The target is a bacteriocin immunity protein from Leuconostoc, or possibly one domain of it. Proteins of this kind protect bacteria from their own antimicrobial peptides.

Target sequence: MNRKKTQFWQMVNEIATDSSSDISRQEREILAHANQNMEHGIDDIKVAEDLKYKLSEQFITQGRLSATLVPIQSELLRLYLGYGRRDNISL

The site of interest spans two helical stretches of the target, Lys4 to Ile15 and Ala67 to Arg78, along with loop residues from Asp18 to Asp22. The binder is a nanobody of 112 residues.

Starting nanobody: EVQLVESGGGLVQAGGSLRLSCVASGINIKGKLMAWYRQPPGNERDWVATIKRRVTLYADSVKGRFTVSRDNAKNTLYLQMNSLEPEDTATYYCWDSANQIWGQGTLVTVSS

The predicted pose of the binder on its target:
Amino acid sequence: MNRKKTQFWQMVNEIATDSSSDISRQEREILAHANQNMEHGIDDIKVAEDLKYKLSEQFITQGRLSATLVPIQSELLRLYLGYGRRDNISL
Amino acid sequence: EVQLVESGGGLVQAGGSLRLSCVASGINIKGKLMAWYRQPPGNERDWVATIKRRVTLYADSVKGRFTVSRDNAKNTLYLQMNSLEPEDTATYYCWDSANQIWGQGTLVTVSS
Repeated sequence: MNRKKTQFWQMVNEIATDSSSDISRQEREILAHANQNMEHGIDDIKVAEDLKYKLSEQFITQGRLSATLVPIQSELLRLYLGYGRRDNISL
Repeated sequence: EVQLVESGGGLVQAGGSLRLSCVASGINIKGKLMAWYRQPPGNERDWVATIKRRVTLYADSVKGRFTVSRDNAKNTLYLQMNSLEPEDTATYYCWDSANQIWGQGTLVTVSS
């Protein structure tokens, strides 16, 4: 996994594990799940695909993401371009 | 009262460099999630960079040219901007996640 991807997952972990992060309970659970999958050695492309889906689903159901996570969603889409498109998701 | 005050903006030629400062008061920024945003004239505010502890993320448009850092002793966040392009012209804002506060902004104008 390259340096940019490593820094991305470190930021996800920092946000999820800091109780002072300004994110909702559901958003924290979504990030924590991604952290668990990364820790269990699940392929980062698959973890990213699942995370893309869950953040999109959160946005659809709640109408918005916390401002803290907007850069996370943007960087996720950029680093893992071409994965997680709804018409091609088999999860 | 928590305040963020940006400075260091100005007029610079393309290819030049600037360093922006964001001095915080009323909070200690050590380790906390801080970000830089920018608003180009007539456009929405765009994310530029985020720092939490020692981890940094950058928007693709500034990656390799901009560096976010912080000086805990001075309670100050920095944005070093190199190889500036006219498309970097914007008002730059410092943002504190925990208190959800913005600075007043500092204008950067990059001329050809």

Residues are numbered sequentially along each chain, without an antibody numbering scheme. All structures and binding outcomes here are computed, and none is measured. Each round tests one mutation on the template, meaning the best design so far.

What does L57E, in the nanobody's CDR2, do to the starting design?

Prediction: The variant is a poorer predicted binder. It trades a hydrophobic side chain for a negative charge, but neither it nor the starting design is placed reliably on the target, so contacts cannot explain the loss.

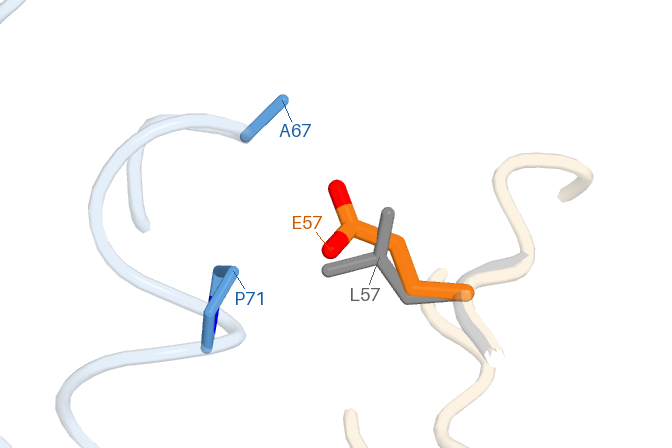
L57E near the target's Ala67 and Pro71, with the old binder laid onto the new pose; in the close-ups the old side chain is gray, the new one orange and the target's residues blue. Only one of the repeated predictions is pictured each time, with dashes for its possible hydrogen bonds; the description keeps to bonds found in a majority of the models.

How does R53G, also in CDR2, fare?

Prediction: It is predicted to be deleterious. Glycine removes a long, positively charged side chain and loosens the backbone, and the binding position stays uncertain.

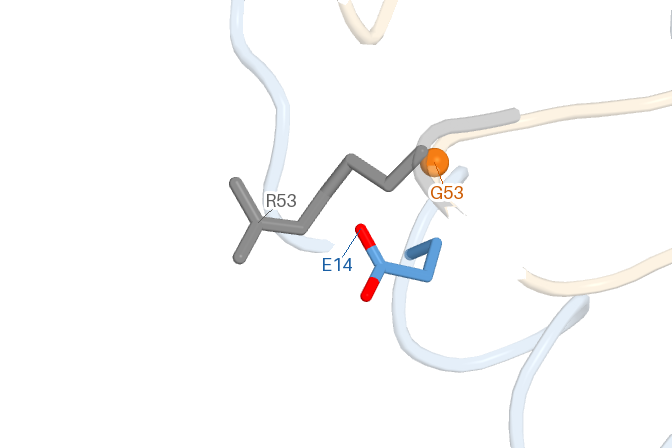
R53G beside the target's Glu14.

What happens with L57F?

Prediction: This is a predicted loss. Phenylalanine keeps position 57 hydrophobic while adding bulk, but there is no dependable model of the complex to interpret.

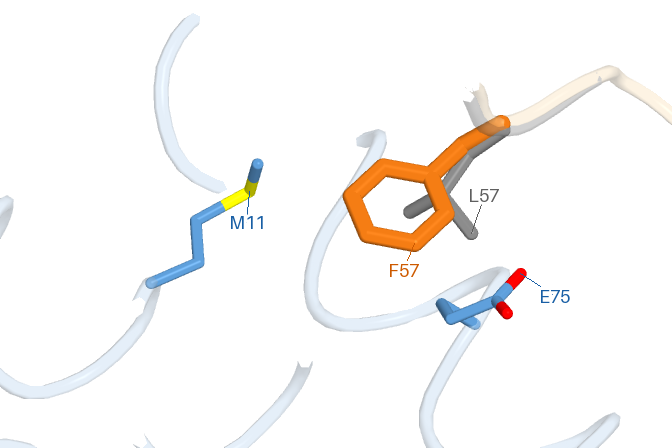
L57F with the target's Met11 and Glu75, the old binder laid onto the new pose.

What about V55W, in the same loop?

Prediction: The variant is inferior by the score. Tryptophan offers much more surface than valine, yet the nanobody still finds no well-defined position.

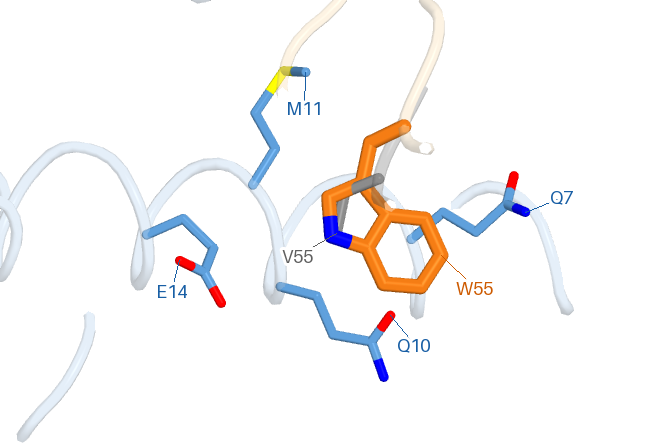
V55W with the target's Gln7, Gln10, Met11 and Glu14.

How does L57H compare with the template?

Prediction: It is a poorer predicted binder. The polar ring leaves the docking unresolved, so no contact can be blamed. The starting design remains the template.

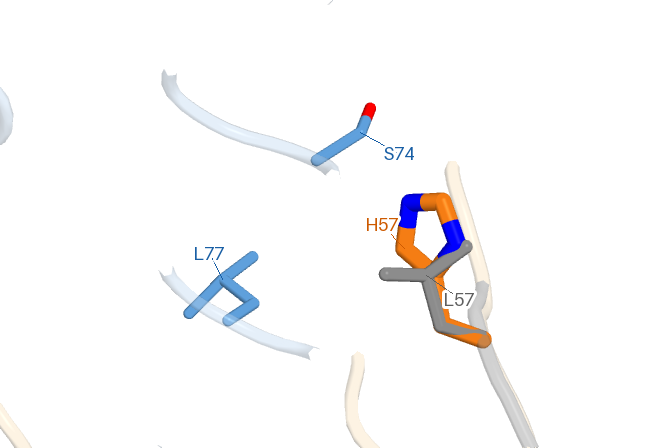
L57H near the target's Ser74 and Leu77, with the old binder laid onto the new pose.

What does R53N do?

Prediction: It brings a large predicted gain and becomes the template. Where the arginine version had no reliable placement, the nanobody now docks with confidence, and its Asn53 rests against the target's Glu14 and hydrogen bonds to it.

Arginine might look like the natural partner for a glutamate, but charge is evidently not enough. Since glycine did not help, removing arginine is not the whole story either. A short side chain that can donate a hydrogen bond seems to suit this spot.

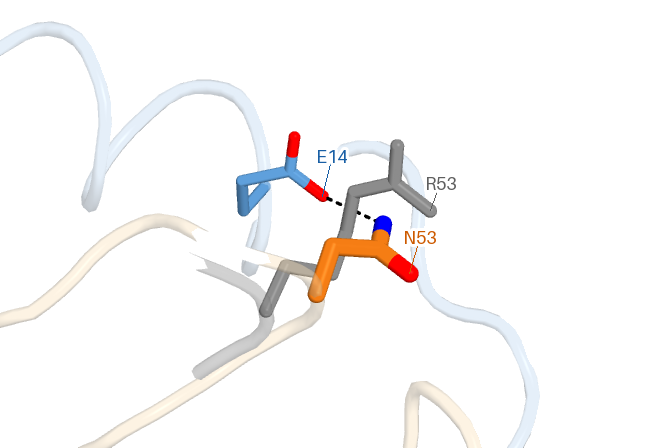
R53N beside the target's Glu14.

How does L57F fare on this template?

Prediction: It is predicted to be strongly deleterious. The nanobody's Leu57 lies against the target's Phe8, Met11 and Glu75, and with phenylalanine the docking becomes uncertain. A rigid ring may not fit the space that leucine fills.

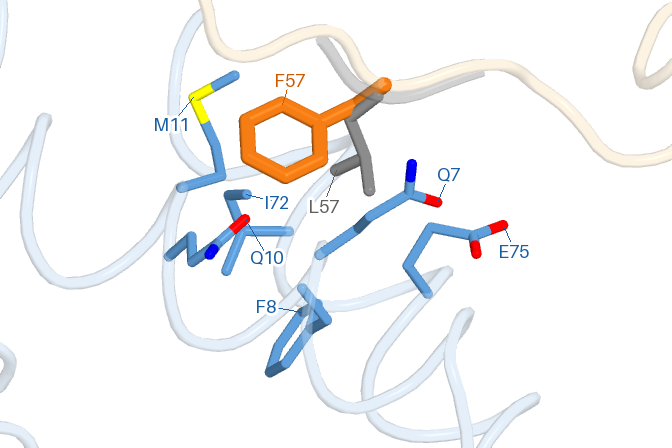
L57F among the target's Gln7, Phe8, Gln10, Met11, Ile72 and Glu75, with the variant laid onto the earlier design's pose.

And L57H, on the same template?

Prediction: The result is a large predicted loss. Leucine's contacts again give way to an unreliable model. Histidine is both ring-shaped and polar, probably a poor match for the target's greasy Phe8 and Met11.

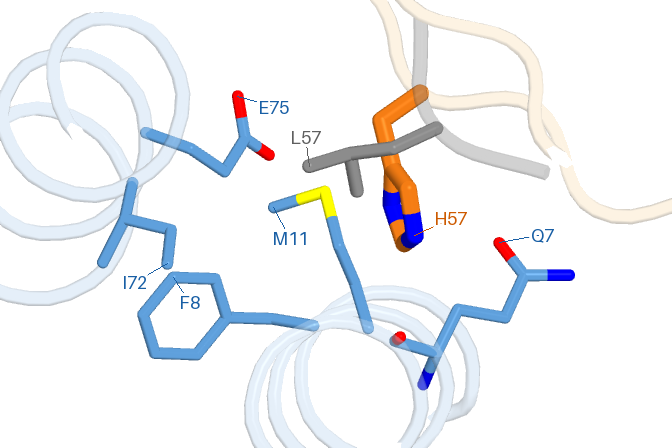
L57H among the target's Gln7, Phe8, Met11, Ile72 and Glu75.

What is the effect of V55I?

Prediction: The variant is a much poorer predicted binder. The nanobody's Val55 touches the target's Gln10, Met11 and Glu14, and isoleucine keeps all three while reaching Gln7. Elsewhere, the nanobody's Lys52 gains a salt bridge to the target's Asp18, and its Gln100 a hydrogen bond to Asp22.

However, the nanobody's Leu33, Asn53 and Leu57 lose their packing against the target's Thr68, Glu14 and Phe8, respectively. One extra methyl group appears to shift the interface, and the new contacts do not make up for it.

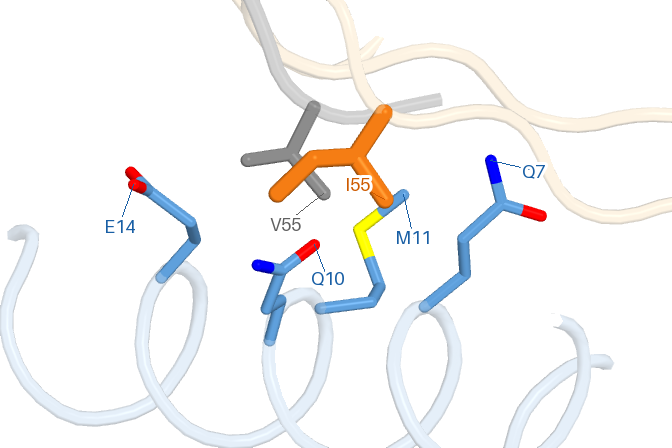
V55I with the target's Gln7, Gln10, Met11 and Glu14.

What about T56Y, next door in CDR2?

Prediction: It is far inferior by the score. The nanobody's Thr56 only grazes the target's Gln7 and Met11, and with tyrosine the complex is no longer well defined. Such light contacts explain little, though the ring could crowd the helix or disturb the loop.

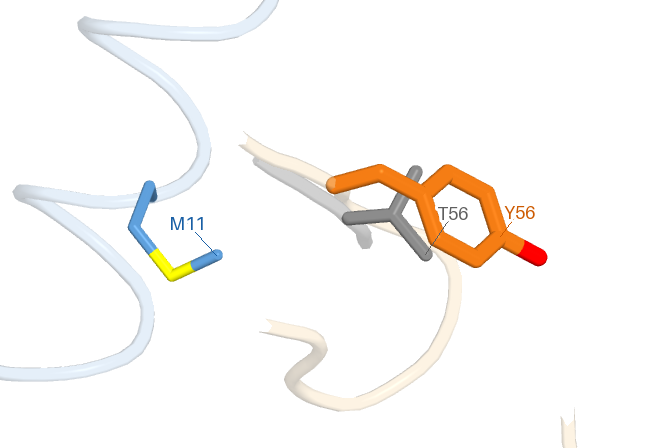
T56Y beside the target's Met11.

How does N53Q fare?

Prediction: This is a large predicted loss. The nanobody's Asn53 hydrogen bonds to the target's Glu14, whereas the glutamine version cannot be placed with confidence. Glutamine carries the same amide one carbon farther out, which suggests that reach matters as much as chemistry here.

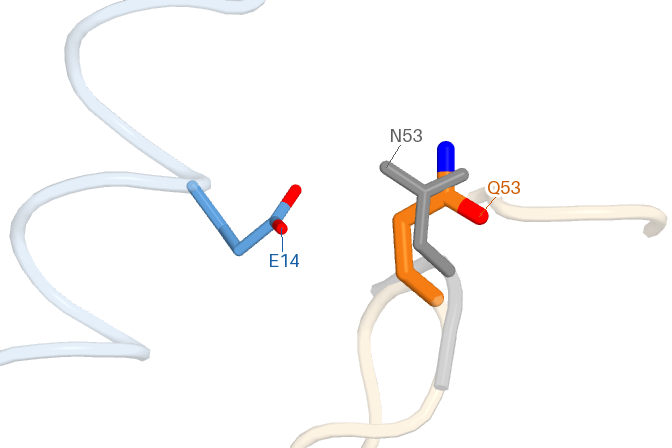
N53Q beside the target's Glu14.

What does L33I, in CDR1, change?

Prediction: It is predicted to be neutral. Like leucine, isoleucine contacts the target's Ile15 and Thr68. It also reaches Asp18, while the nanobody's Asn53 loses its packing against the target's Glu14. Either hydrophobic shape seems acceptable, and the template keeps Leu33.

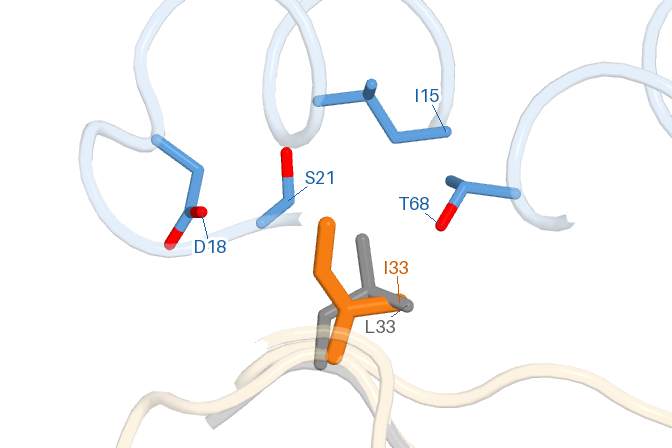
L33I with the target's Ile15, Asp18, Ser21 and Thr68.

What happens with V55P?

Prediction: The mutation is predicted to be strongly deleterious. Valine's fit against the target's Gln10, Met11 and Glu14 gives way to uncertain docking. Proline is similar in size but restricts the backbone and lacks an amide hydrogen, so it may distort CDR2.

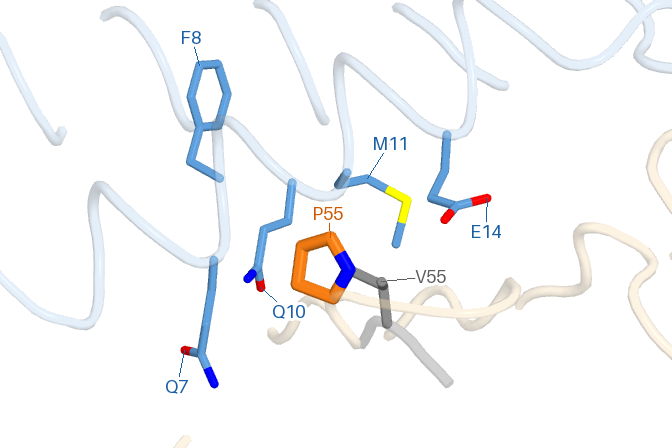
V55P with the target's Gln7, Phe8, Gln10, Met11 and Glu14, the variant laid onto the earlier design's pose.

How does A98P, in CDR3, compare?

Prediction: The variant is a better predicted binder and becomes the template. Alanine and proline both sit against the target's Ser20, and the nanobody's Ser97 actually loses a hydrogen bond to the target's Thr68. The contacts therefore do not explain the gain. Proline may stiffen CDR3 in a useful shape.

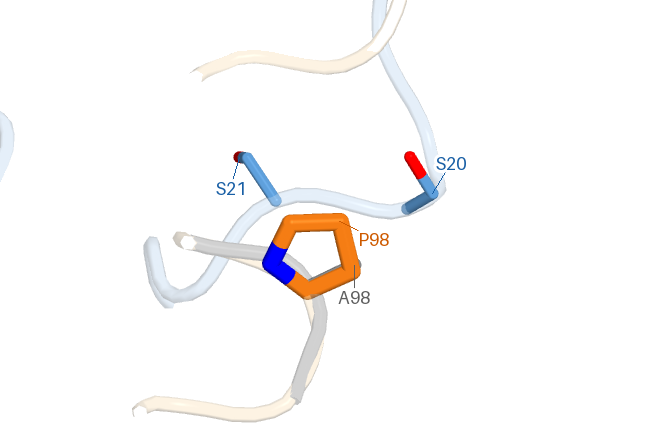
A98P beside the target's Ser20 and Ser21.

What about Q100Y, farther along CDR3?

Prediction: It is a much poorer predicted binder. The nanobody's Gln100 lies against the target's Asp22, and with tyrosine the placement becomes unreliable. A flexible polar side chain may suit this acidic loop better than a bulky ring.

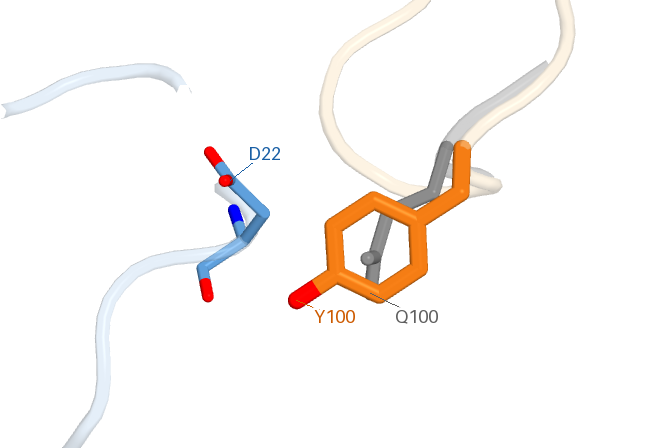
Q100Y beside the target's Asp22, with the variant laid onto the earlier design's pose.

What does K52I, in CDR2, do?

Prediction: It is predicted to be beneficial and is carried into the template. The nanobody's Lys52 contacts the target's Glu14 and Asp18, forming a salt bridge with Glu14. Isoleucine gives up that bridge, still touches both residues and adds Met11. In CDR1, Lys32 and Leu33 also gain contacts with the target's Ser20 and Ser21, respectively.

An exposed salt bridge is often worth little, because water competes for both charges. Covering the methionine and seating CDR1 more closely plausibly outweigh it.

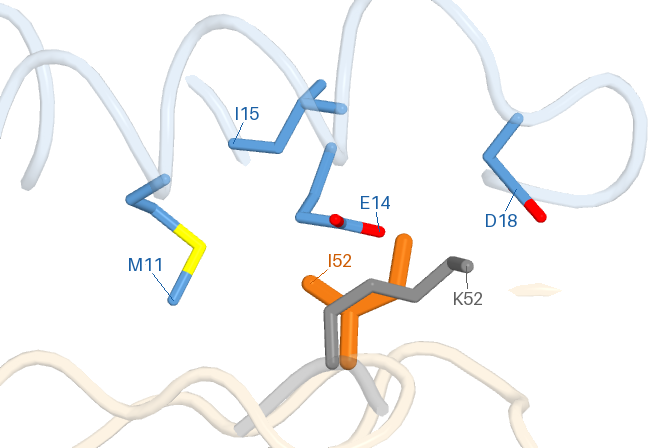
K52I with the target's Met11, Glu14, Ile15 and Asp18.

How does L57F fare with Ile52 and Pro98 in place?

Prediction: It is far inferior by the score. The nanobody's Leu57 nestles against the target's Phe8 and Met11, and phenylalanine again leaves the docking uncertain. The same result on different templates suggests that the ring itself is the problem.

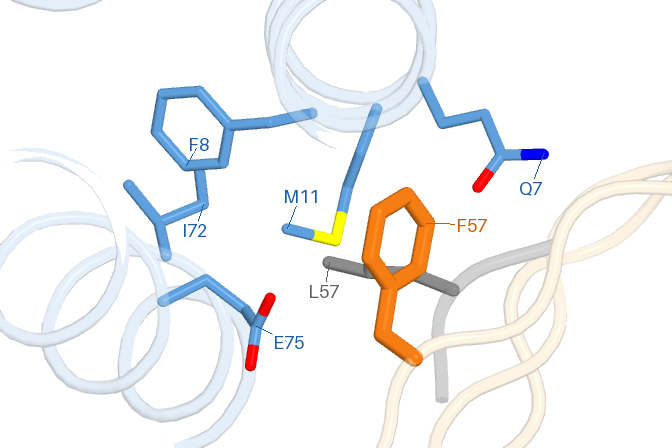
L57F among the target's Gln7, Phe8, Met11, Ile72 and Glu75.

The best design overall carries K52I, R53N and A98P. It is a far better predicted binder than the starting nanobody, and its interface is modelled with confidence.

Final nanobody: EVQLVESGGGLVQAGGSLRLSCVASGINIKGKLMAWYRQPPGNERDWVATIINRVTLYADSVKGRFTVSRDNAKNTLYLQMNSLEPEDTATYYCWDSPNQIWGQGTLVTVSS

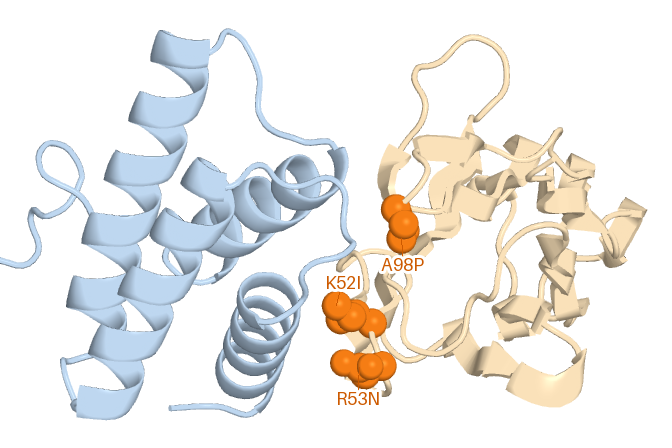
The whole final complex, with the target pale blue, the binder pale orange and the side chains that differ from the start as orange spheres.

So what does this target want from a binder? The predictions favor a closely fitted CDR2 along the target's first helix. The nanobody's Thr50, Ile52, Val55 and Leu57 gather around the target's Met11, with Leu57 also meeting Phe8. The favored side chains at 52, 55 and 57 are aliphatic and of modest size, while position 53 wants asparagine's short amide to hydrogen bond with the target's Glu14.

Around that core, the predictions accept leucine or isoleucine at nanobody position 33, against the target's Ile15 and Thr68. At the target's Ser20 to Asp22 loop they favor the nanobody's Pro98 and Gln100, with Ser97 hydrogen bonding to Asp22. Other modelled contacts go untested: the nanobody's Trp95 meets the target's Asp22 and Ala67, and its Trp47 meets Pro71 and Glu75. Its Asp60 forms a salt bridge with the target's Arg78, which also has the nanobody's like-charged Lys63 close by.

The predictions disfavor aromatic rings at nanobody positions 55, 56, 57 and 100, glutamate at 57, proline at 55 and glycine at 53. They also penalize even one extra carbon at 53 or 55. Although the target's Glu14 and Asp18 are acidic, the predictions prefer well-fitted neutral side chains at 52 and 53 to the original positive charges.